User: The target is a bacterial YdhG-like domain-containing protein.

Target sequence: MPDARRRDEASVVDAMHRRVTGLEPRMWGPSIIGYGSYEYSYNSGRSGTMCRAGFSPRKAAMTLYLMGHYCDRQPEADALLEKLGKYRNGKSCLYINKLADVDMDILEQLVRLSWDVMNERYPT

Starting minibinder: SPEEKEAEKKFEELRKKASELDKLLKEVKEKLEKGELKNVSEAQYFHLRGIFAKIAVSLHQGPAKSIPEIERDADDLEKDIKAALANQ

Expert: All structures and binding effects here are computational predictions, not measurements.

User: Binder S58 has no steady contact, R72 lies against target R46, and D80 touches target Y42 and hydrogen-bonds to N43. Do S to A at position 58, R to Q at 72 and D to E at 80 strengthen or weaken the complex?

Expert: They weaken the predicted complex greatly, so the start remains the working design. Q72 and E80 keep the same partners and A58 has none, leaving the loss unexplained.

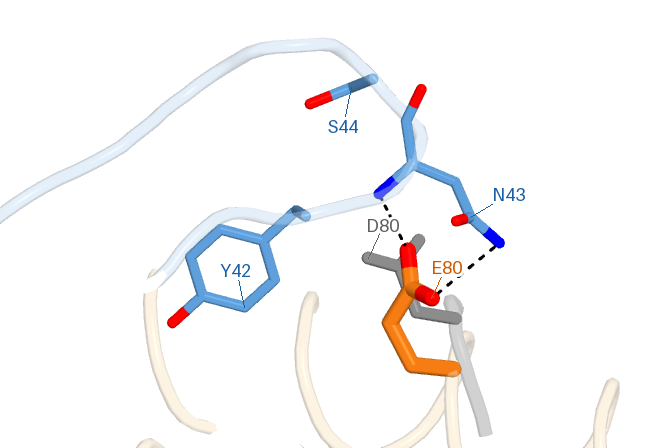
D to E at 80 near target Y42 and N43, with the old side chain gray, the new orange and target residues blue. Here and below, any dashes link polar atoms that lie close in one sampled model; some don't hold up in repeat predictions, and the text doesn't count them.

User: Binder Q61 hydrogen-bonds to target S31 and touches I32. Would a mutant with Q to M at position 61, plus D to L at 80 beside target N43, beat the working design?

Expert: Probably not; it is predicted to fall far short, with no reliable placement on the target. Both changes remove hydrogen-bonding groups, and either could be responsible.

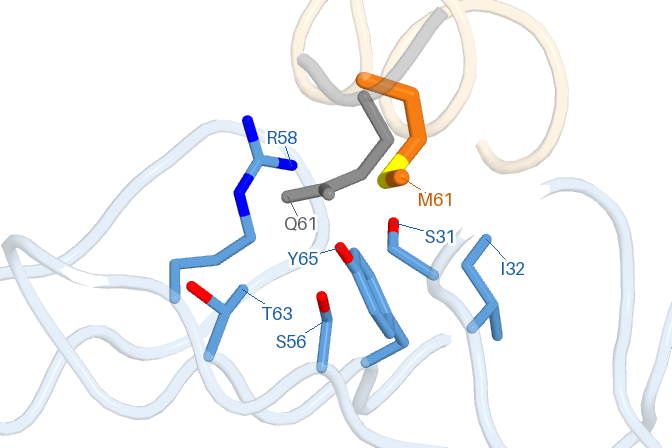
Q to M at 61 near target S31 and I32.

User: Binder V57 rests against target I32, M50 and Y65. Tell me whether V to I at position 57, with R to Q at 72 beside target R46, affects binding.

Expert: It doesn't appear to in the predictions. I57 meets the same hydrophobic patch, which seems to accept an extra carbon, and Q72 still touches target R46.

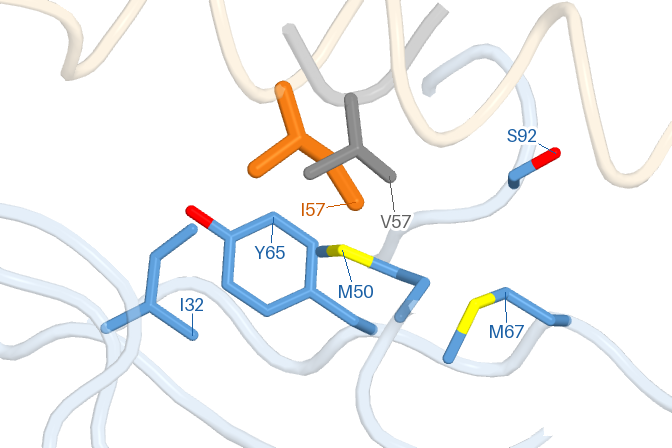
V to I at 57 near target I32, M50 and Y65.

User: Binder D73 hydrogen-bonds to target Y42 and forms a salt bridge with R46. Does D to E at position 73 compromise binding?

Expert: No, predicted binding matches the working design's. E73 loses the bridge but touches target Y42 and hydrogen-bonds to Y40, which may compensate.

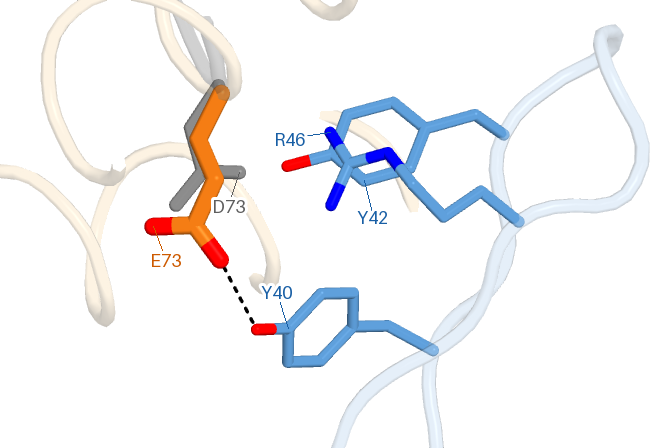
D to E at 73 near target Y40, Y42 and R46.

User: Binder A56 grazes target K91 and S92, Q61 bonds to target S31, and L77 brushes target Y42. With A to R at position 56, Q to I at 61 and L to R at 77, is the binder less sticky?

Expert: Yes, it is predicted to be far less sticky, and no dependable binding arrangement emerges. Repulsion from target K91 or the lost hydrogen bond could contribute.

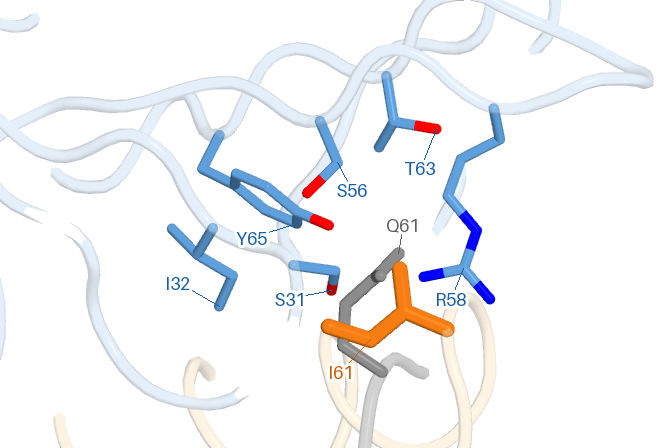
Q to I at 61, overlaid on the working design's pose near target S31 and I32.

User: Binder H60 touches target T63 and hydrogen-bonds to Y95, while P63, in a binder loop, has no steady partner. Do H to F at position 60 and P to L at 63 strengthen or weaken the complex?

Expert: They do neither, as modelled. F60 lies against target C93 and Y95, and L63 reaches target P30, perhaps offsetting the lost hydrogen bond with nonpolar contact.

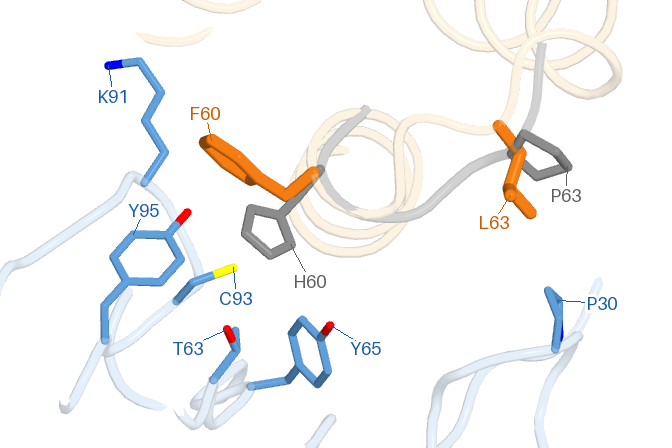
H to F at 60 and P to L at 63 near target P30, C93 and Y95.

User: Binder G50 hydrogen-bonds through its backbone to target Y38, A56 grazes target K91, and D73 pairs with target R46. Would G to D at position 50, A to E at 56 and D to L at 73 beat the working design?

Expert: Probably not; predicted binding is far worse, with no trustworthy pose. A side chain at 50 may crowd the target, and leucine cannot form a salt bridge, but neither effect is isolated.

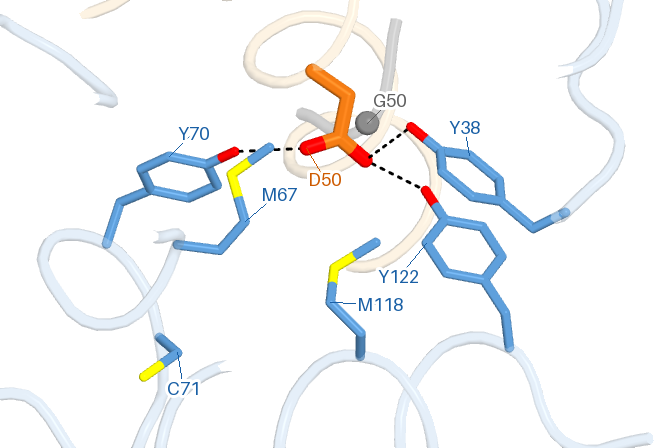
G to D at 50 near target Y38, M67 and M118.

User: Binder R49 skims target Y70, while G50 and D73 hold target Y38 and R46. Tell me whether R to I at position 49, G to N at 50 and D to I at 73 affect binding.

Expert: They seem to: computed binding weakens sharply, and the binder's placement is uncertain. Losing the glycine and aspartate together may again be the cause.

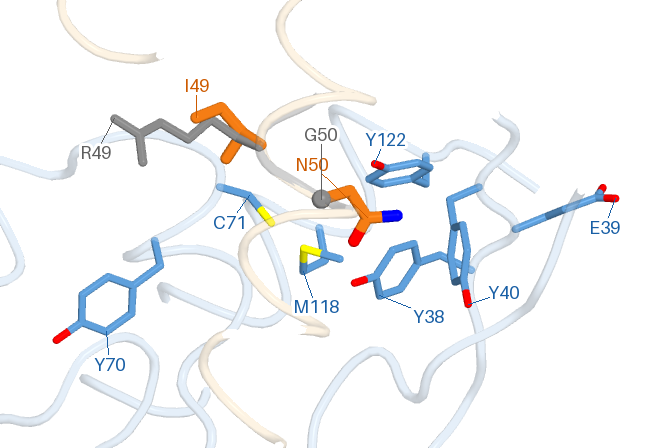
R to I at 49 and G to N at 50, overlaid on the working design's pose near target Y38 and Y70.

User: Binder S19, on the first helix, only brushes target K91. Does S to D at position 19 compromise binding?

Expert: No, it's a predicted improvement, and this mutant becomes the working design. D19 forms a salt bridge with target K91, so the gain probably comes from giving that lysine an opposite charge.

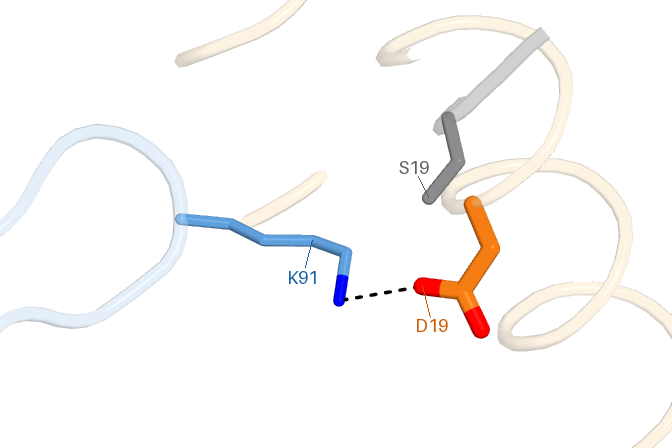
S to D at 19 near target K91.

User: Binder H47 touches target Y40 and bonds to the S41 backbone, I51 lies against target Y40 and Y42, and Q61 now only grazes target P30, S31, I32 and R58. With H to K at position 47, I to K at 51 and Q to E at 61, is the binder less sticky?

Expert: No, it is predicted to become stickier, and all three changes carry forward. K47 touches target Y122, while K51 keeps both tyrosine contacts and takes over the bond to target S41. E61 hydrogen-bonds to target S31 and Y65 and forms a salt bridge with R58. These polar contacts plausibly help, though no single change can take the credit.

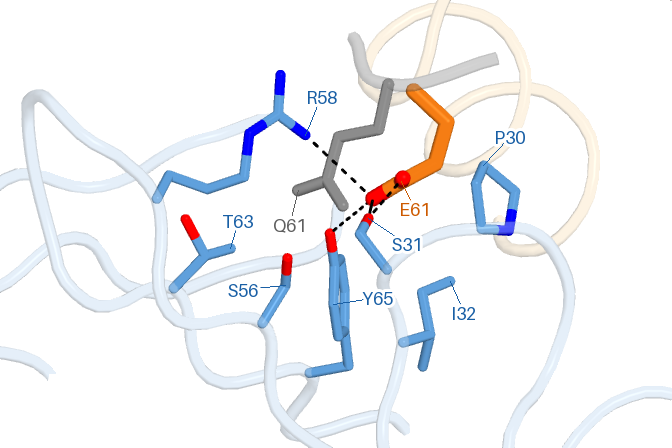
Q to E at 61 near target S31, R58 and Y65.

User: Given those bonds to target S31, Y65 and R58, does E to R at position 61 strengthen or weaken the complex?

Expert: It does neither in the predictions, so E61 stays. R61 loses those bonds and sits near the like-charged target R58. Binder D22 gains a salt bridge with target K91, which may compensate.

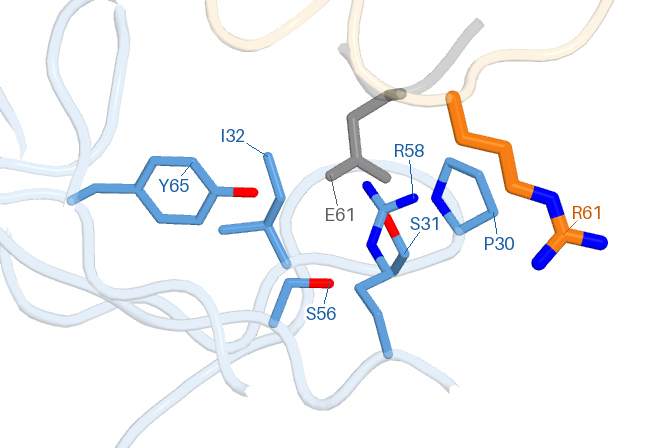
E to R at 61 near target S31 and R58.

User: Binder E61 pairs with target R58, and R72 sits near target R46. Would E to L at position 61 with R to F at 72 beat the working design?

Expert: Probably not; it is expected to fall far short. L61 keeps only target I32, and F72 hardly reaches target R46. Since arginine is tolerated, position 61 may need polarity more than negative charge, although F72 could share the blame.

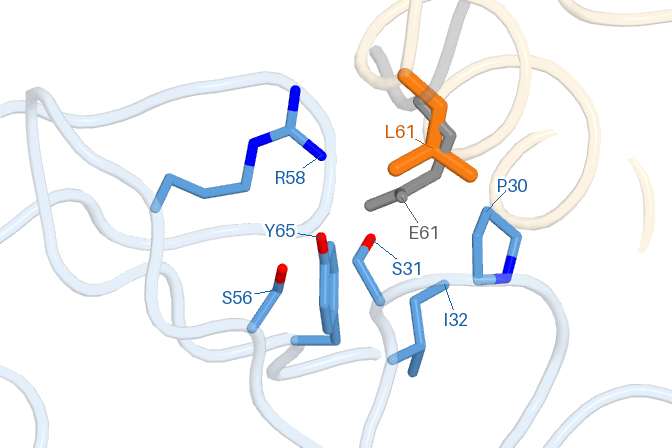
E to L at 61 near target I32 and R58.

User: Binder G50 bonds to target Y38, and A53 lightly touches target Y38, M67, C71 and S92. Tell me whether G to N at position 50 and A to E at 53 affect binding.

Expert: They seem to: modelled binding weakens. N50 meets target M118 but loses the backbone bond, and E53 contacts target Y70 and S92. Binder H60 loses contacts too, suggesting that the added bulk shifts the second helix.

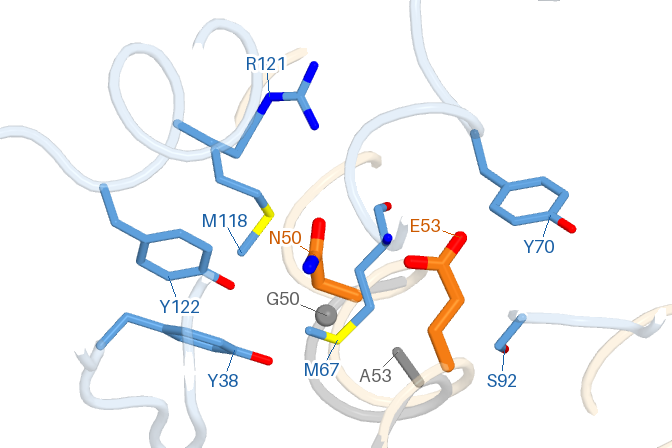
G to N at 50 and A to E at 53 near target Y38, Y70, S92 and M118.

User: Binder P63 still lacks a steady partner. Does P to E at position 63 compromise binding?

Expert: No, it matches the working design in the predictions and isn't adopted. E63 reaches target P30, while gains and losses elsewhere appear to cancel.

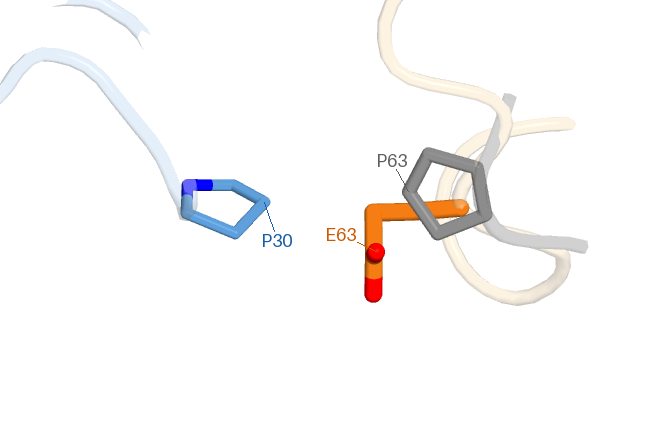
P to E at 63 near target P30.

User: Binder S58 likewise has no lasting contact. With S to V at position 58 plus P to E at 63, is the binder less sticky?

Expert: No, it is computed to be stickier, and both changes enter the working design. E63 again meets target P30, and V58 just grazes target M50. Because E63 alone is neutral, valine seems to tip the balance, at least in this pairing, though its faint contact hardly explains why.

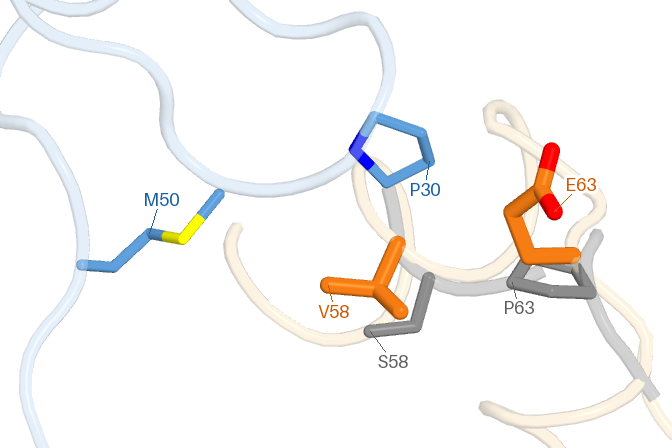
S to V at 58 and P to E at 63 near target M50 and P30.

User: Binder R72 now makes a backbone hydrogen bond with target R46, and L77 rests on target Y42. Do R to M at position 72 and L to R at 77 strengthen or weaken the complex?

Expert: They weaken the predicted complex severely. Both new residues only skim those partners, and the second helix loses contacts too. Arginine may suit the tyrosine ring less well than leucine here, but the changes aren't separated.

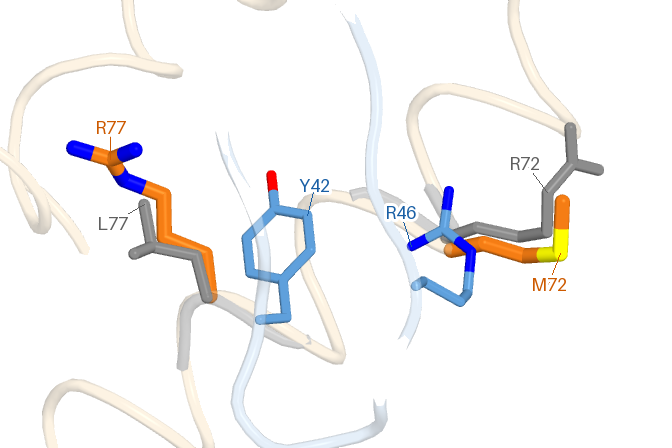
R to M at 72 and L to R at 77 near target R46 and Y42.

User: Binder K47 touches target Y122, V57 sits against target I32, M50, Y65 and M67, and D80 bonds to target N43. Would K to W at position 47, V to M at 57 and D to L at 80 beat the working design?

Expert: Probably not; it is predicted to bind far worse. The binder sits differently, with W47 at target G29 and P30, M57 scarcely meeting the hydrophobic patch, and L80 without a steady partner. Lost anchors probably matter, but the shift obscures each change's role.

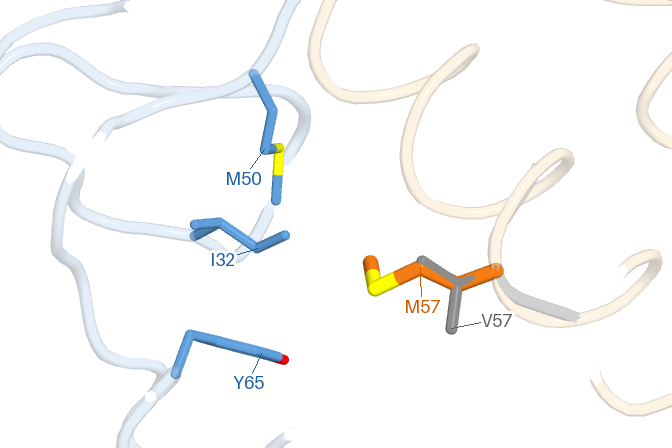
V to M at 57 near target I32, M50 and Y65, with the working design overlaid on the mutant's pose.

User: Binder D76 touches target Y42, hydrogen-bonds to S44 and forms a salt bridge with R46. Tell me whether D to K at position 76 affects binding.

Expert: It seems to: predicted binding weakens greatly, and no convincing complex emerges. Reversing the charge probably turns attraction to target R46 into repulsion.

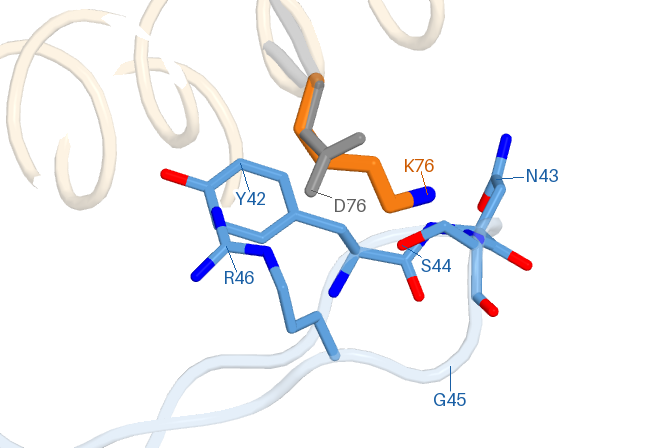
D to K at 76, overlaid on the working design's pose near target Y42, S44 and R46.

User: Binder E63 touches target P30. Does E to W at position 63 compromise binding?

Expert: No, predicted binding is about equal, so E63 stays. W63 spreads over target W28, G29, P30 and I32 and hydrogen-bonds to S31, but contacts lost elsewhere with target M67 and K91 may offset that.

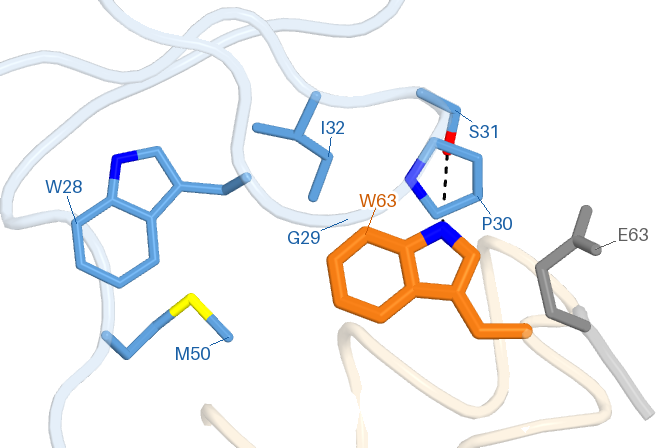
E to W at 63 near target W28, P30 and S31.

User: Which design is best overall?

Expert: The working design, predicted to bind far better than the start. It carries S to D at position 19, H to K at 47, I to K at 51, S to V at 58, Q to E at 61 and P to E at 63.

Final sequence: SPEEKEAEKKFEELRKKADELDKLLKEVKEKLEKGELKNVSEAQYFKLRGKFAKIAVVLHEGEAKSIPEIERDADDLEKDIKAALANQ

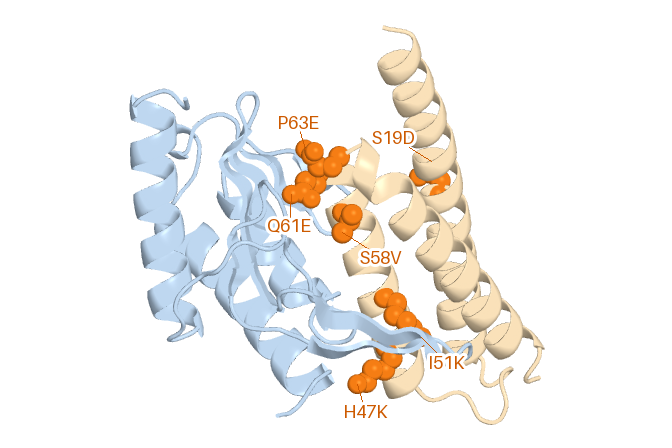
The final complex, with the target pale blue, the binder pale orange and side chains that differ from the start as orange spheres.

User: What does this target want from a binder?

Expert: On the binder's second helix, the predictions favor small residues at 50 and 53, near target Y38 and M67, and valine or isoleucine at 57 against the hydrophobic patch. They favor a polar residue at 61, with glutamate helping as part of a set with lysines at 47 and 51, and valine at 58 alongside E63. Binder F46 and K54 also line the interface but are never varied.

On the first helix, they favor aspartate at 19, facing target K91. On the third, they favor keeping D76 against target R46 and, less certainly, L77 on target Y42, D80 at target N43 and an acid at 73. Positions 60 and 63 appear tolerant.

The clearest thing to avoid is a positive charge at 76. Added bulk at 50 and 53, arginine at 77, and hydrophobic residues at 61, 72, 73 or 80 also accompany weaker predicted binding, though that evidence comes only from combined changes.